Refining a minibinder against an IrrE N-terminal-like domain-containing protein

Target sequence, possibly one domain of the protein: MRKVRGKNIKLRVKNLIEKYNTRNPYELCRRLKITIICRDLGKPKGWFQKVLRRKYIFLNEKLDEYSKLIVLCHELGHAILHNSEKIGFMKMNFLNYTSELENEANEFGAELMKFQEEVSYEVARNCDLGLQVLEEMKRYVKY

Starting binder sequence: SREKDYNKEAKKLVDLMKKMIKKNGGSLTKKEKKEAKKKTRKIAKKFGLPARNLYMILLNQAEQ

Here is the predicted structure of the unmutated complex.
Amino acid sequence: MRKVRGKNIKLRVKNLIEKYNTRNPYELCRRLKITIICRDLGKPKGWFQKVLRRKYIFLNEKLDEYSKLIVLCHELGHAILHNSEKIGFMKMNFLNYTSELENEANEFGAELMKFQEEVSYEVARNCDLGLQVLEEMKRYVKY
Amino acid sequence: SREKDYNKEAKKLVDLMKKMIKKNGGSLTKKEKKEAKKKTRKIAKKFGLPARNLYMILLNQAEQ
């Protein structure tokens, strides 16, 4: 019973960009008071967590810069769509974790990536995460 | 609730770390870092969280 509300998420991304007059996800985090911490996370690529009403996005420092951008856009999806301290518990403890939450964050990330510098297939193919995001972008991109 | 308990324990530790930082003029001593990390690991284990990520979050908040 998973539903992906593409036009609702597309509209949320558009409204976010209009509200803060920026499409830069690093600037969006600054405006939303989301702290970005870049460090070696081991296997995880990124992580959204809320503690004492403050929001944090961890990015794995081992990722190339384009992959960090992709991960940031995905985790920002969690920060906007799943803005609850419970999301950290559910994801890390796998309680109530569903593919729907990750699909929503992927859709959000793909929509936000449309507003970044144009991504060639060659660049995406050579990144740690590029093909996965390119595939999601194709589901939501109109030519 | 579990979220309320989590925030309560996190706040106690942030408040403790703030006192340590203020006492020392802006930083934790080596002994205080060890104590804060130990307390953070207990919270992280209790709530199923990555201890190093939690420590960095709590330190970030304590430095404000």
């Amino acid at each position: 019973m998973r539903k992906v509300r593409g036009k609702n998420i597309k509209l949320r991304v558009k409204n976010l960009i209009e509200k803060y007059n920026t499409r830069n996800p690093y600037e969006l985090c600054r405006r939303l008071k989301i702290t970005i911490i870049c460090r070696d996370l081991g296997k995880p690529k990124g992580w959204f967590q809320k503690v004492l009403r403050r929001k944090y996005i961890f990015l794995n420092e081992k990722l190339d810069e384009y992959s960090k951008l992709i991960v940031l856009c995905h985790e920002l999806g969690h920060a906007i769509l799943h803005n609850s301290e419970k999301i950290g518990f559910m994801k890390m403890n796998f309680l109530n974790y569903t593919s729907e939450l990750e699909n929503e964050a992927n859709e959000f990330g793909a929509e936000l990536m449309k507003f970044q510098e144009e991504v060639s297939y060659e660049v995406a193919r050579n990144c740690d995460l590029g093909l996965q995001v390119l595939e999601e972008m194709k589901r939501y991109v109109k030519y | 609730s579990r979220e309320k308990d989590y925030n309560k324990e996190a706040k106690k530790l942030v408040d403790l770390m703030k006192k340590m930082i203020k006492k020392n003029g802006g930083s934790l001593t080596k002994k205080e870092k060890k104590e804060a990390k130990k307390k953070t690991r207990k919270i992280a284990k209790k709530f199923g969280l990555p201890a190093r990520n939690l420590y960095m979050i709590l330190l970030n908040q304590a430095e404000q």

The site centers on target strands bearing Ile37, Arg39, Trp47, Gln49, Val51, Tyr56 and Phe58, along with loop residue Leu52 and helical Phe89 and Met92. The 64-residue binder meets it through its first and third helices and a loop.

All structures and changes in binding here are computed predictions, not measurements. Each variant makes replacements in the incumbent, the best binder so far, and they carry forward only if it becomes the new incumbent.

1. Q: What happens with tyrosine in place of Lys11 and leucine in place of Phe47? A: The calculation strongly disfavors the pair. Binder Lys11, in the first helix, rests against target Leu52, while Phe47, in the second, has no consistent partner. The variant cannot be placed reliably, so contacts offer no explanation.

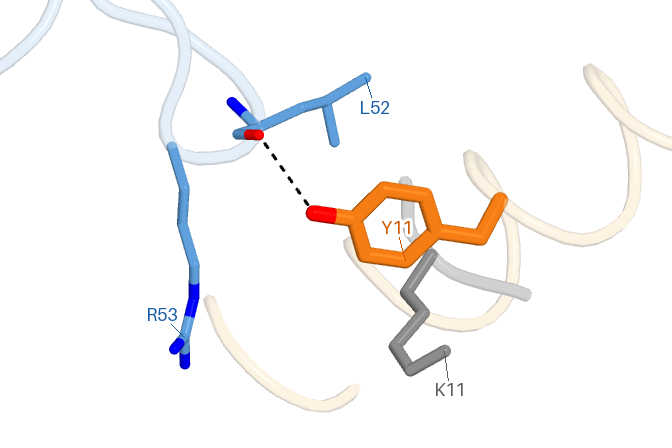
Tyrosine in place of Lys11 near target Leu52 and Arg53, with the old side chain gray, the new orange and target residues blue. In every panel, a dashed line is a polar contact in that particular model; some don't hold up in repeat predictions, and the text doesn't count them.

2. Q: How does phenylalanine fare in place of both Tyr6 and Leu49? A: The modelled interface improves, and this becomes the incumbent. Lacking the hydroxyl, binder Phe6 gives up a hydrogen bond to target Gln49 but keeps Val51 and adds Phe89. In the loop, binder position 49 trades target Phe89 for Gln49, Val51 and Met92. Broader nonpolar packing plausibly outweighs the lost hydrogen bonds, including binder Asn7's to the target backbone, though neither replacement is tested alone.

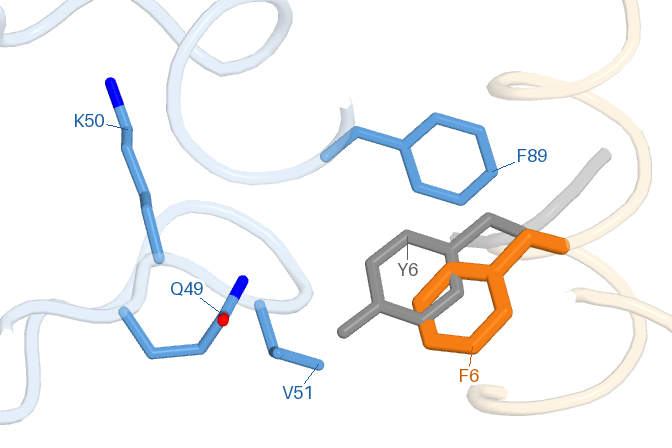
Phenylalanine in place of Tyr6, with target Gln49, Val51 and Phe89.

3. Q: What about arginine in place of Lys23 and threonine in place of Ile57? A: This variant is disfavored by the calculation. Position 23 stays off the interface. In the third helix, Thr57 keeps target Val51, Tyr56 and Phe58 and adds a backbone hydrogen bond to Tyr56, but loses Gln49. Although binder Val14 gains target Leu52, the smaller, more polar threonine may fill this pose less well.

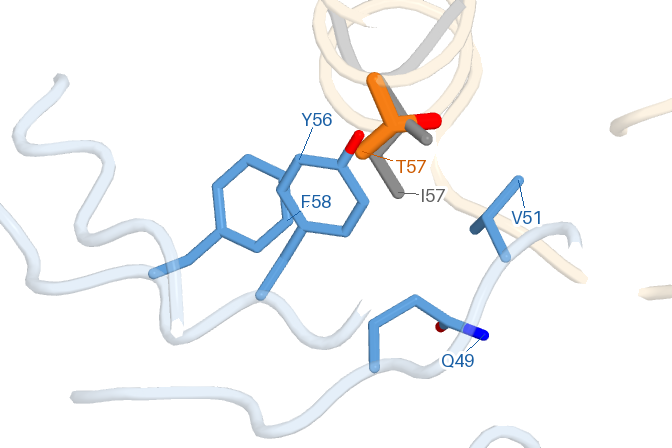
Threonine in place of Ile57, with target Gln49, Val51, Tyr56 and Phe58.

4. Q: What follows from tyrosine in place of Phe6 and leucine in place of both Phe47 and Phe49? A: The modelled interface deteriorates. Position 6 releases target Val51 and Phe89, position 47 loses the Phe89 contact it has in the incumbent, and Leu49 retains only target Gln49. Binder Leu54 reaches target Val51, apparently too little to replace the aromatic packing.

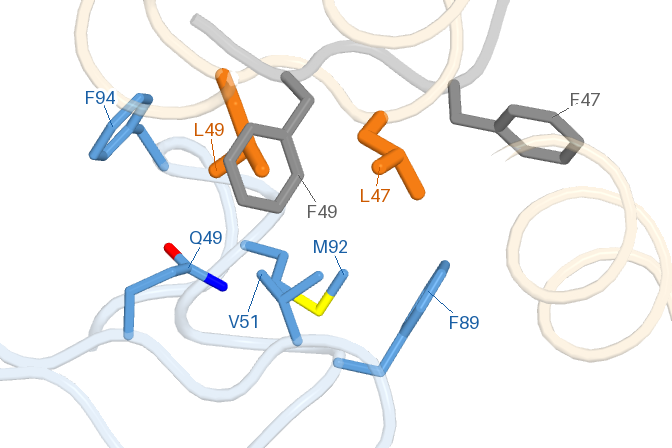
Leucine in place of Phe47 and Phe49, with target Gln49, Val51, Phe89 and Met92.

5. Q: How do phenylalanine in place of Arg2, arginine in place of Glu3 and tyrosine in place of Gly48 perform? A: They are predicted to be very damaging. Position 2 keeps target Phe89, Arg3 turns a like-charge encounter with target Glu85 into a salt bridge, and Tyr48 meets target Asn93. Binder Arg52 gains target Asp40, while Met56 loses target Ile37. These mostly attractive contacts do not explain the outcome.

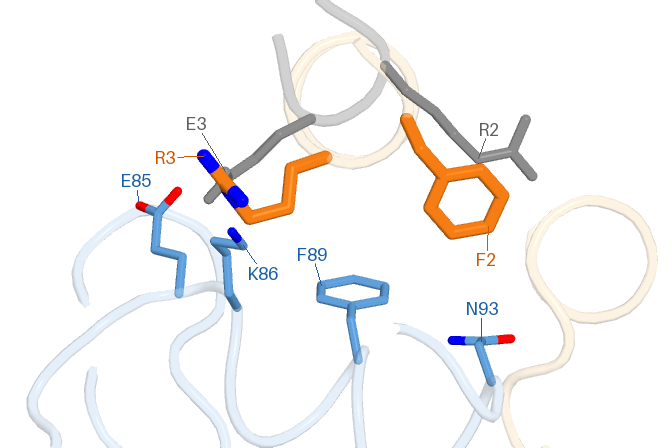
Arginine in place of Glu3 and phenylalanine in place of Arg2, with target Glu85, Lys86 and Phe89.

6. Q: What comes of arginine in place of Lys37, glycine in place of Asn60 and asparagine in place of Glu63? A: The modelled interface deteriorates sharply. Binder positions 37 and 63 lack stable partners before and after, whereas Gly60 forfeits packing and a hydrogen bond with target Tyr56. That loss may contribute, as may glycine's tendency to loosen helices.

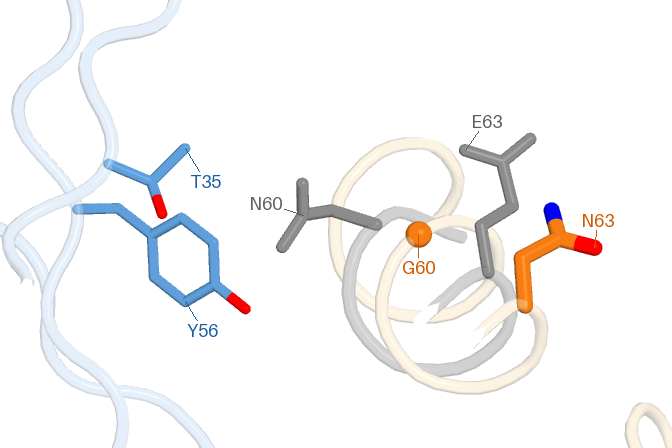
Glycine in place of Asn60 and asparagine in place of Glu63, with target Thr35 and Tyr56.

7. Q: What results from arginine in place of Glu3, histidine in place of Asn53 and leucine in place of Asn60? A: The combination is heavily disfavored by the calculation. In the incumbent, Asn53 lies against target Trp47 and Phe58, and Asn60 hydrogen-bonds to target Tyr56, which a leucine side chain cannot do. No dependable pose emerges, leaving the cause open.

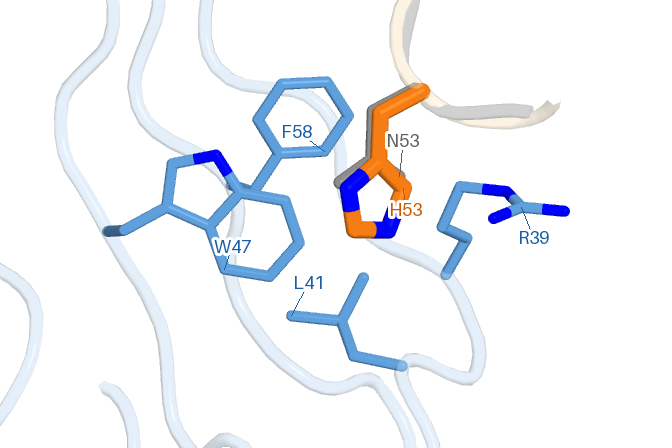
Histidine in place of Asn53, overlaid on the earlier pose, with target Arg39, Trp47 and Phe58.

8. Q: How about leucine in place of Phe6, alanine in place of Gly48 and phenylalanine in place of Gln61? A: Severe damage is predicted, and the binder's position becomes uncertain. Binder Gln61 hydrogen-bonds to target Tyr56 and the Val51 backbone, bonds that a phenyl ring cannot reproduce. Removing the ring at position 6 or the flexible loop glycine could also matter.

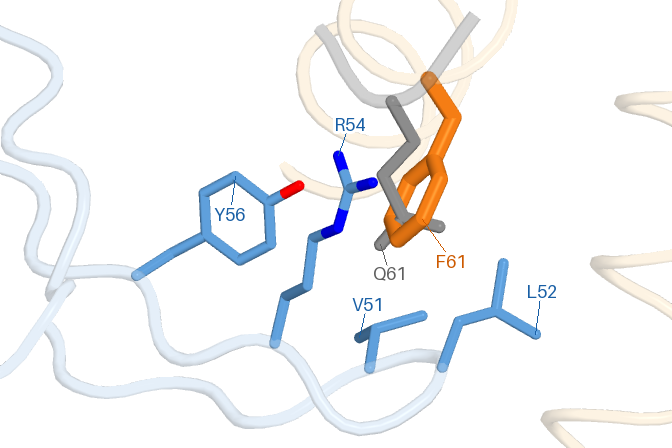
Phenylalanine in place of Gln61, with target Val51, Leu52, Arg54 and Tyr56.

9. Q: What do histidine in place of Phe47 and aspartate in place of Gly48 do? A: The calculation disfavors them. His47 loses target Phe89, and Asp48, like the glycine, only grazes target Met92, now brushing Asn93 too. The likely cost is an aromatic contact surrendered for little return.

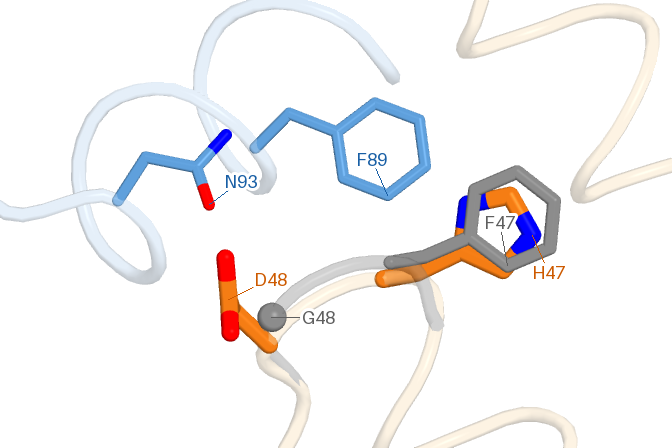
Histidine in place of Phe47 and aspartate in place of Gly48, with target Phe89 and Asn93.

10. Q: What is the effect of glutamine in place of Glu3, lysine in place of Pro50 and valine in place of Ile57? A: It is predicted to be damaging. Gln3 hydrogen-bonds to target Glu85 and position 50 remains unengaged, but the shorter Val57 misses target Gln49. Binder Phe49 and Gln61 also lose target Val51 and Arg54, respectively. Thinner packing may outweigh the relieved charge repulsion.

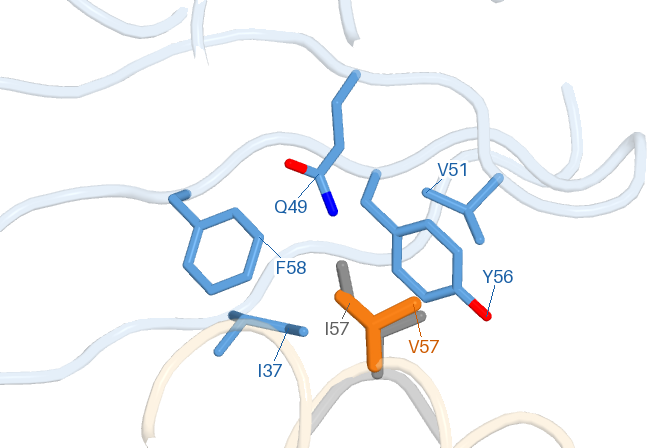
Valine in place of Ile57, with target Gln49, Val51, Tyr56 and Phe58.

11. Q: How does the binder fare with glutamate in place of Pro50, aspartate in place of Asn53 and arginine in place of Gln64? A: Its modelled interface deteriorates. Asp53 forms a salt bridge with target Arg39, which Glu50 merely skims, but leaves target Trp47. Arg64 brings positive charge beside target Arg54, and binder Phe49 loses target Gln49 and Val51. The salt bridge seemingly cannot cover these costs.

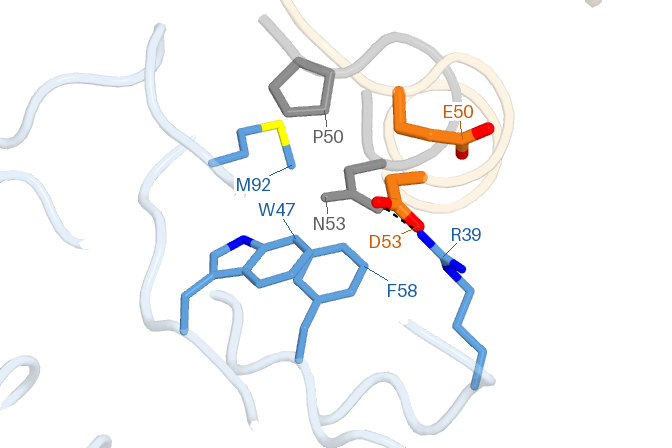
Aspartate in place of Asn53 and glutamate in place of Pro50, with target Arg39, Trp47 and Phe58.

12. Q: What happens with glycine in place of Arg2 and tyrosine in place of both Asn60 and Gln64? A: The variant is strongly disfavored by the calculation. Gly2 and Tyr64 scarcely reach the former partners, target Phe89 and Arg54. Tyr60 lies against target Thr35 and Tyr56 but drops the hydrogen bond to the latter, suggesting that bulk is insufficient here.

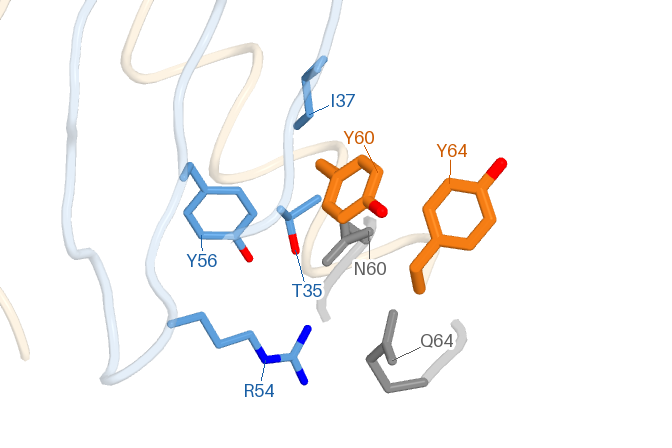
Tyrosine in place of Asn60 and Gln64, with target Thr35, Arg54 and Tyr56.

13. Q: What about aspartate in place of Ile57 and threonine in place of Asn60? A: They are predicted to be highly damaging, and no trustworthy pose results. Binder Ile57 nestles among target Gln49, Val51, Tyr56 and Phe58, where burying a charge would probably be costly. Asn60's hydrogen bond to target Tyr56 is also at risk.

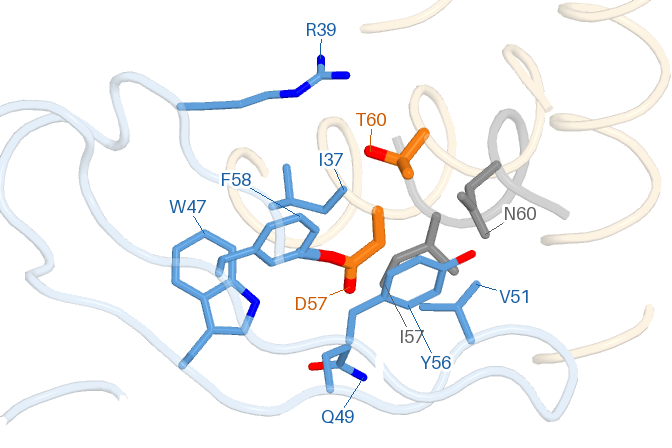
Aspartate in place of Ile57 and threonine in place of Asn60, with target Gln49, Val51, Tyr56 and Phe58.

14. Q: What follows from histidine in place of both Arg52 and Asn60, with threonine in place of Ile57? A: The calculation favors this variant, making it the incumbent. The pose shifts. Where Arg52 only brushes target Arg39, His52 hydrogen-bonds to the target's Leu41 backbone and lies against its Pro44 and Trp47. Thr57 leaves target Val51 but hydrogen-bonds to Trp47. His60 switches its hydrogen bond from target Tyr56 to Arg39 and nestles against Ile37, Tyr56 and Phe58. Binder Glu3 gains a salt bridge with target Lys50. Since Thr57 also appears in disfavored variant 3, its value probably depends on the histidines and the new pose.

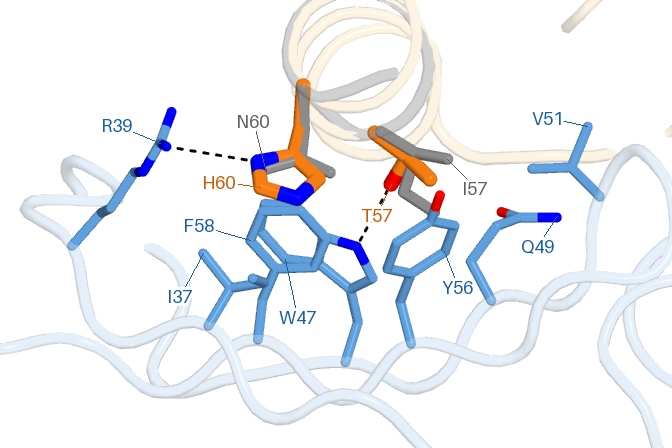
Threonine in place of Ile57 and histidine in place of Asn60, with target Arg39, Trp47, Tyr56 and Phe58 and the old binder overlaid on the new pose.

15. Q: How do tyrosine in place of His52 and methionine in place of His60 perform? A: The modelled interface deteriorates greatly. The binder moves, Tyr52 only skims target Arg39, and Met60 keeps just target Ile37. Both histidines' hydrogen bonds vanish, suggesting that compact polar rings suit these positions.

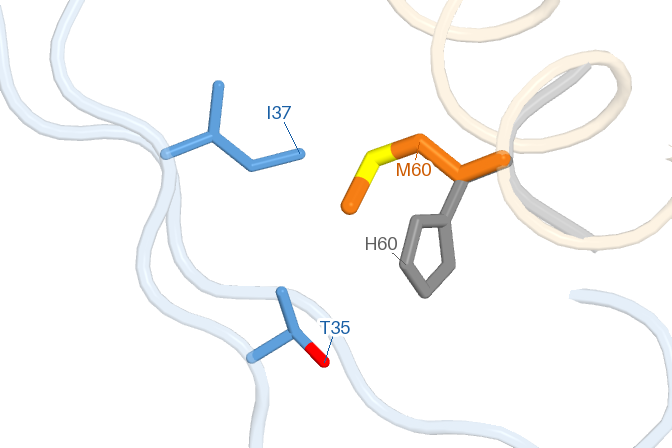
Methionine in place of His60, with target Thr35 and Ile37 and the old binder overlaid on the new pose.

16. Q: What comes of proline in place of Ala10 and glutamine in place of Asn53? A: The calculation heavily disfavors them. Pro10 sits more snugly against target Val51 and Leu52, and Gln53 adds hydrogen bonds to target Gln49 and the Phe48 backbone. However, binder Glu3, Phe49 and His52 lose target Lys50, Gln49 and Pro44, respectively. Proline may also distort the first helix.

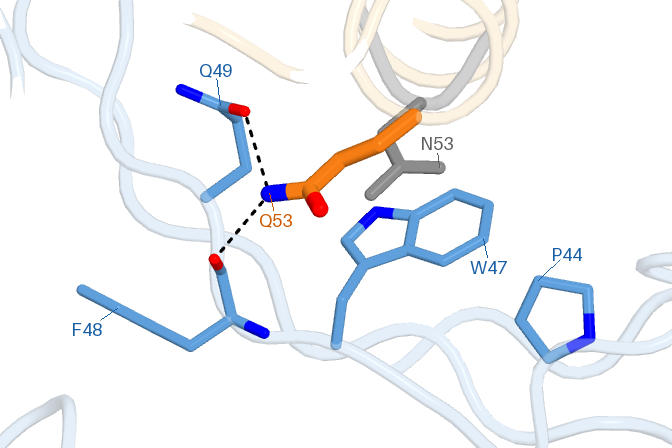
Glutamine in place of Asn53, with target Trp47, Phe48 and Gln49.

17. Q: What do aspartate in place of Glu3 and lysine in place of Glu63 do? A: They are predicted to be very damaging. The shorter Asp3 abandons the salt bridge to target Lys50 and touches Lys86, while the charge reversal at position 63 removes the bridge to target Arg39. The pose shifts and binder His52 loses target Leu41 and Pro44, so the bridges may help hold the binder in register.

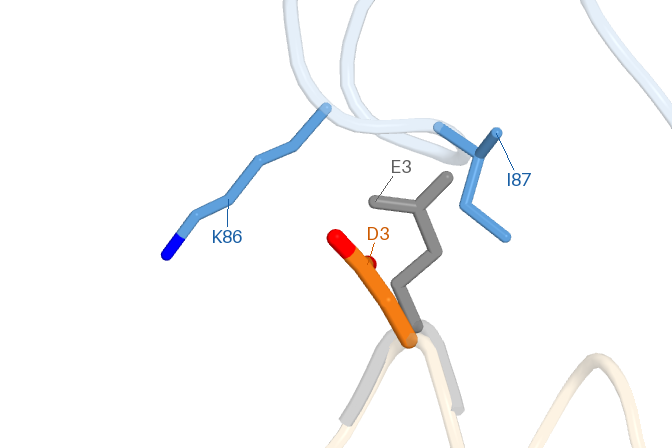
Aspartate in place of Glu3, with target Lys86 and Ile87 and the old binder overlaid on the new pose.

The best design is variant 14, which carries Phe6, Phe49, His52, Thr57 and His60 and is strongly favored over the start by the calculation.

Final sequence: SREKDFNKEAKKLVDLMKKMIKKNGGSLTKKEKKEAKKKTRKIAKKFGFPAHNLYMTLLHQAEQ

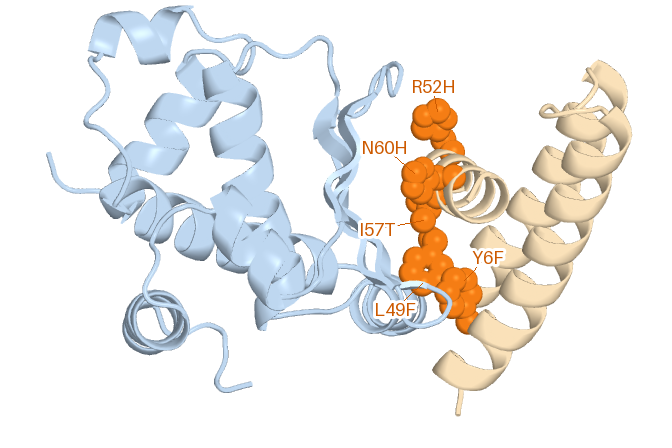
The final complex, with the target pale blue, the binder pale orange and side chains that differ from the start as orange spheres.

The predictions favor a third helix that combines packing with hydrogen bonding: His52 by target Leu41 and Trp47, a compact, uncharged residue at 57, His60 among target Arg39, Tyr56 and Phe58, and Gln61 bonded to target Tyr56. They also favor binder phenylalanines at 6, 47 and 49 against target Val51, Phe89 and Gln49, and binder glutamates at 3 and 63 opposite target Lys50 and Arg39. Binder Asn7, Lys11 and Val14 cover target Leu52.

They disfavor variants that remove those rings or salt bridges, put charge at 57, lose the hydrogen bond at 60, or introduce glycine or proline into the contacting helices. Because the replacements come in groups, these preferences are inferences, and a new contact must be weighed against what is lost elsewhere.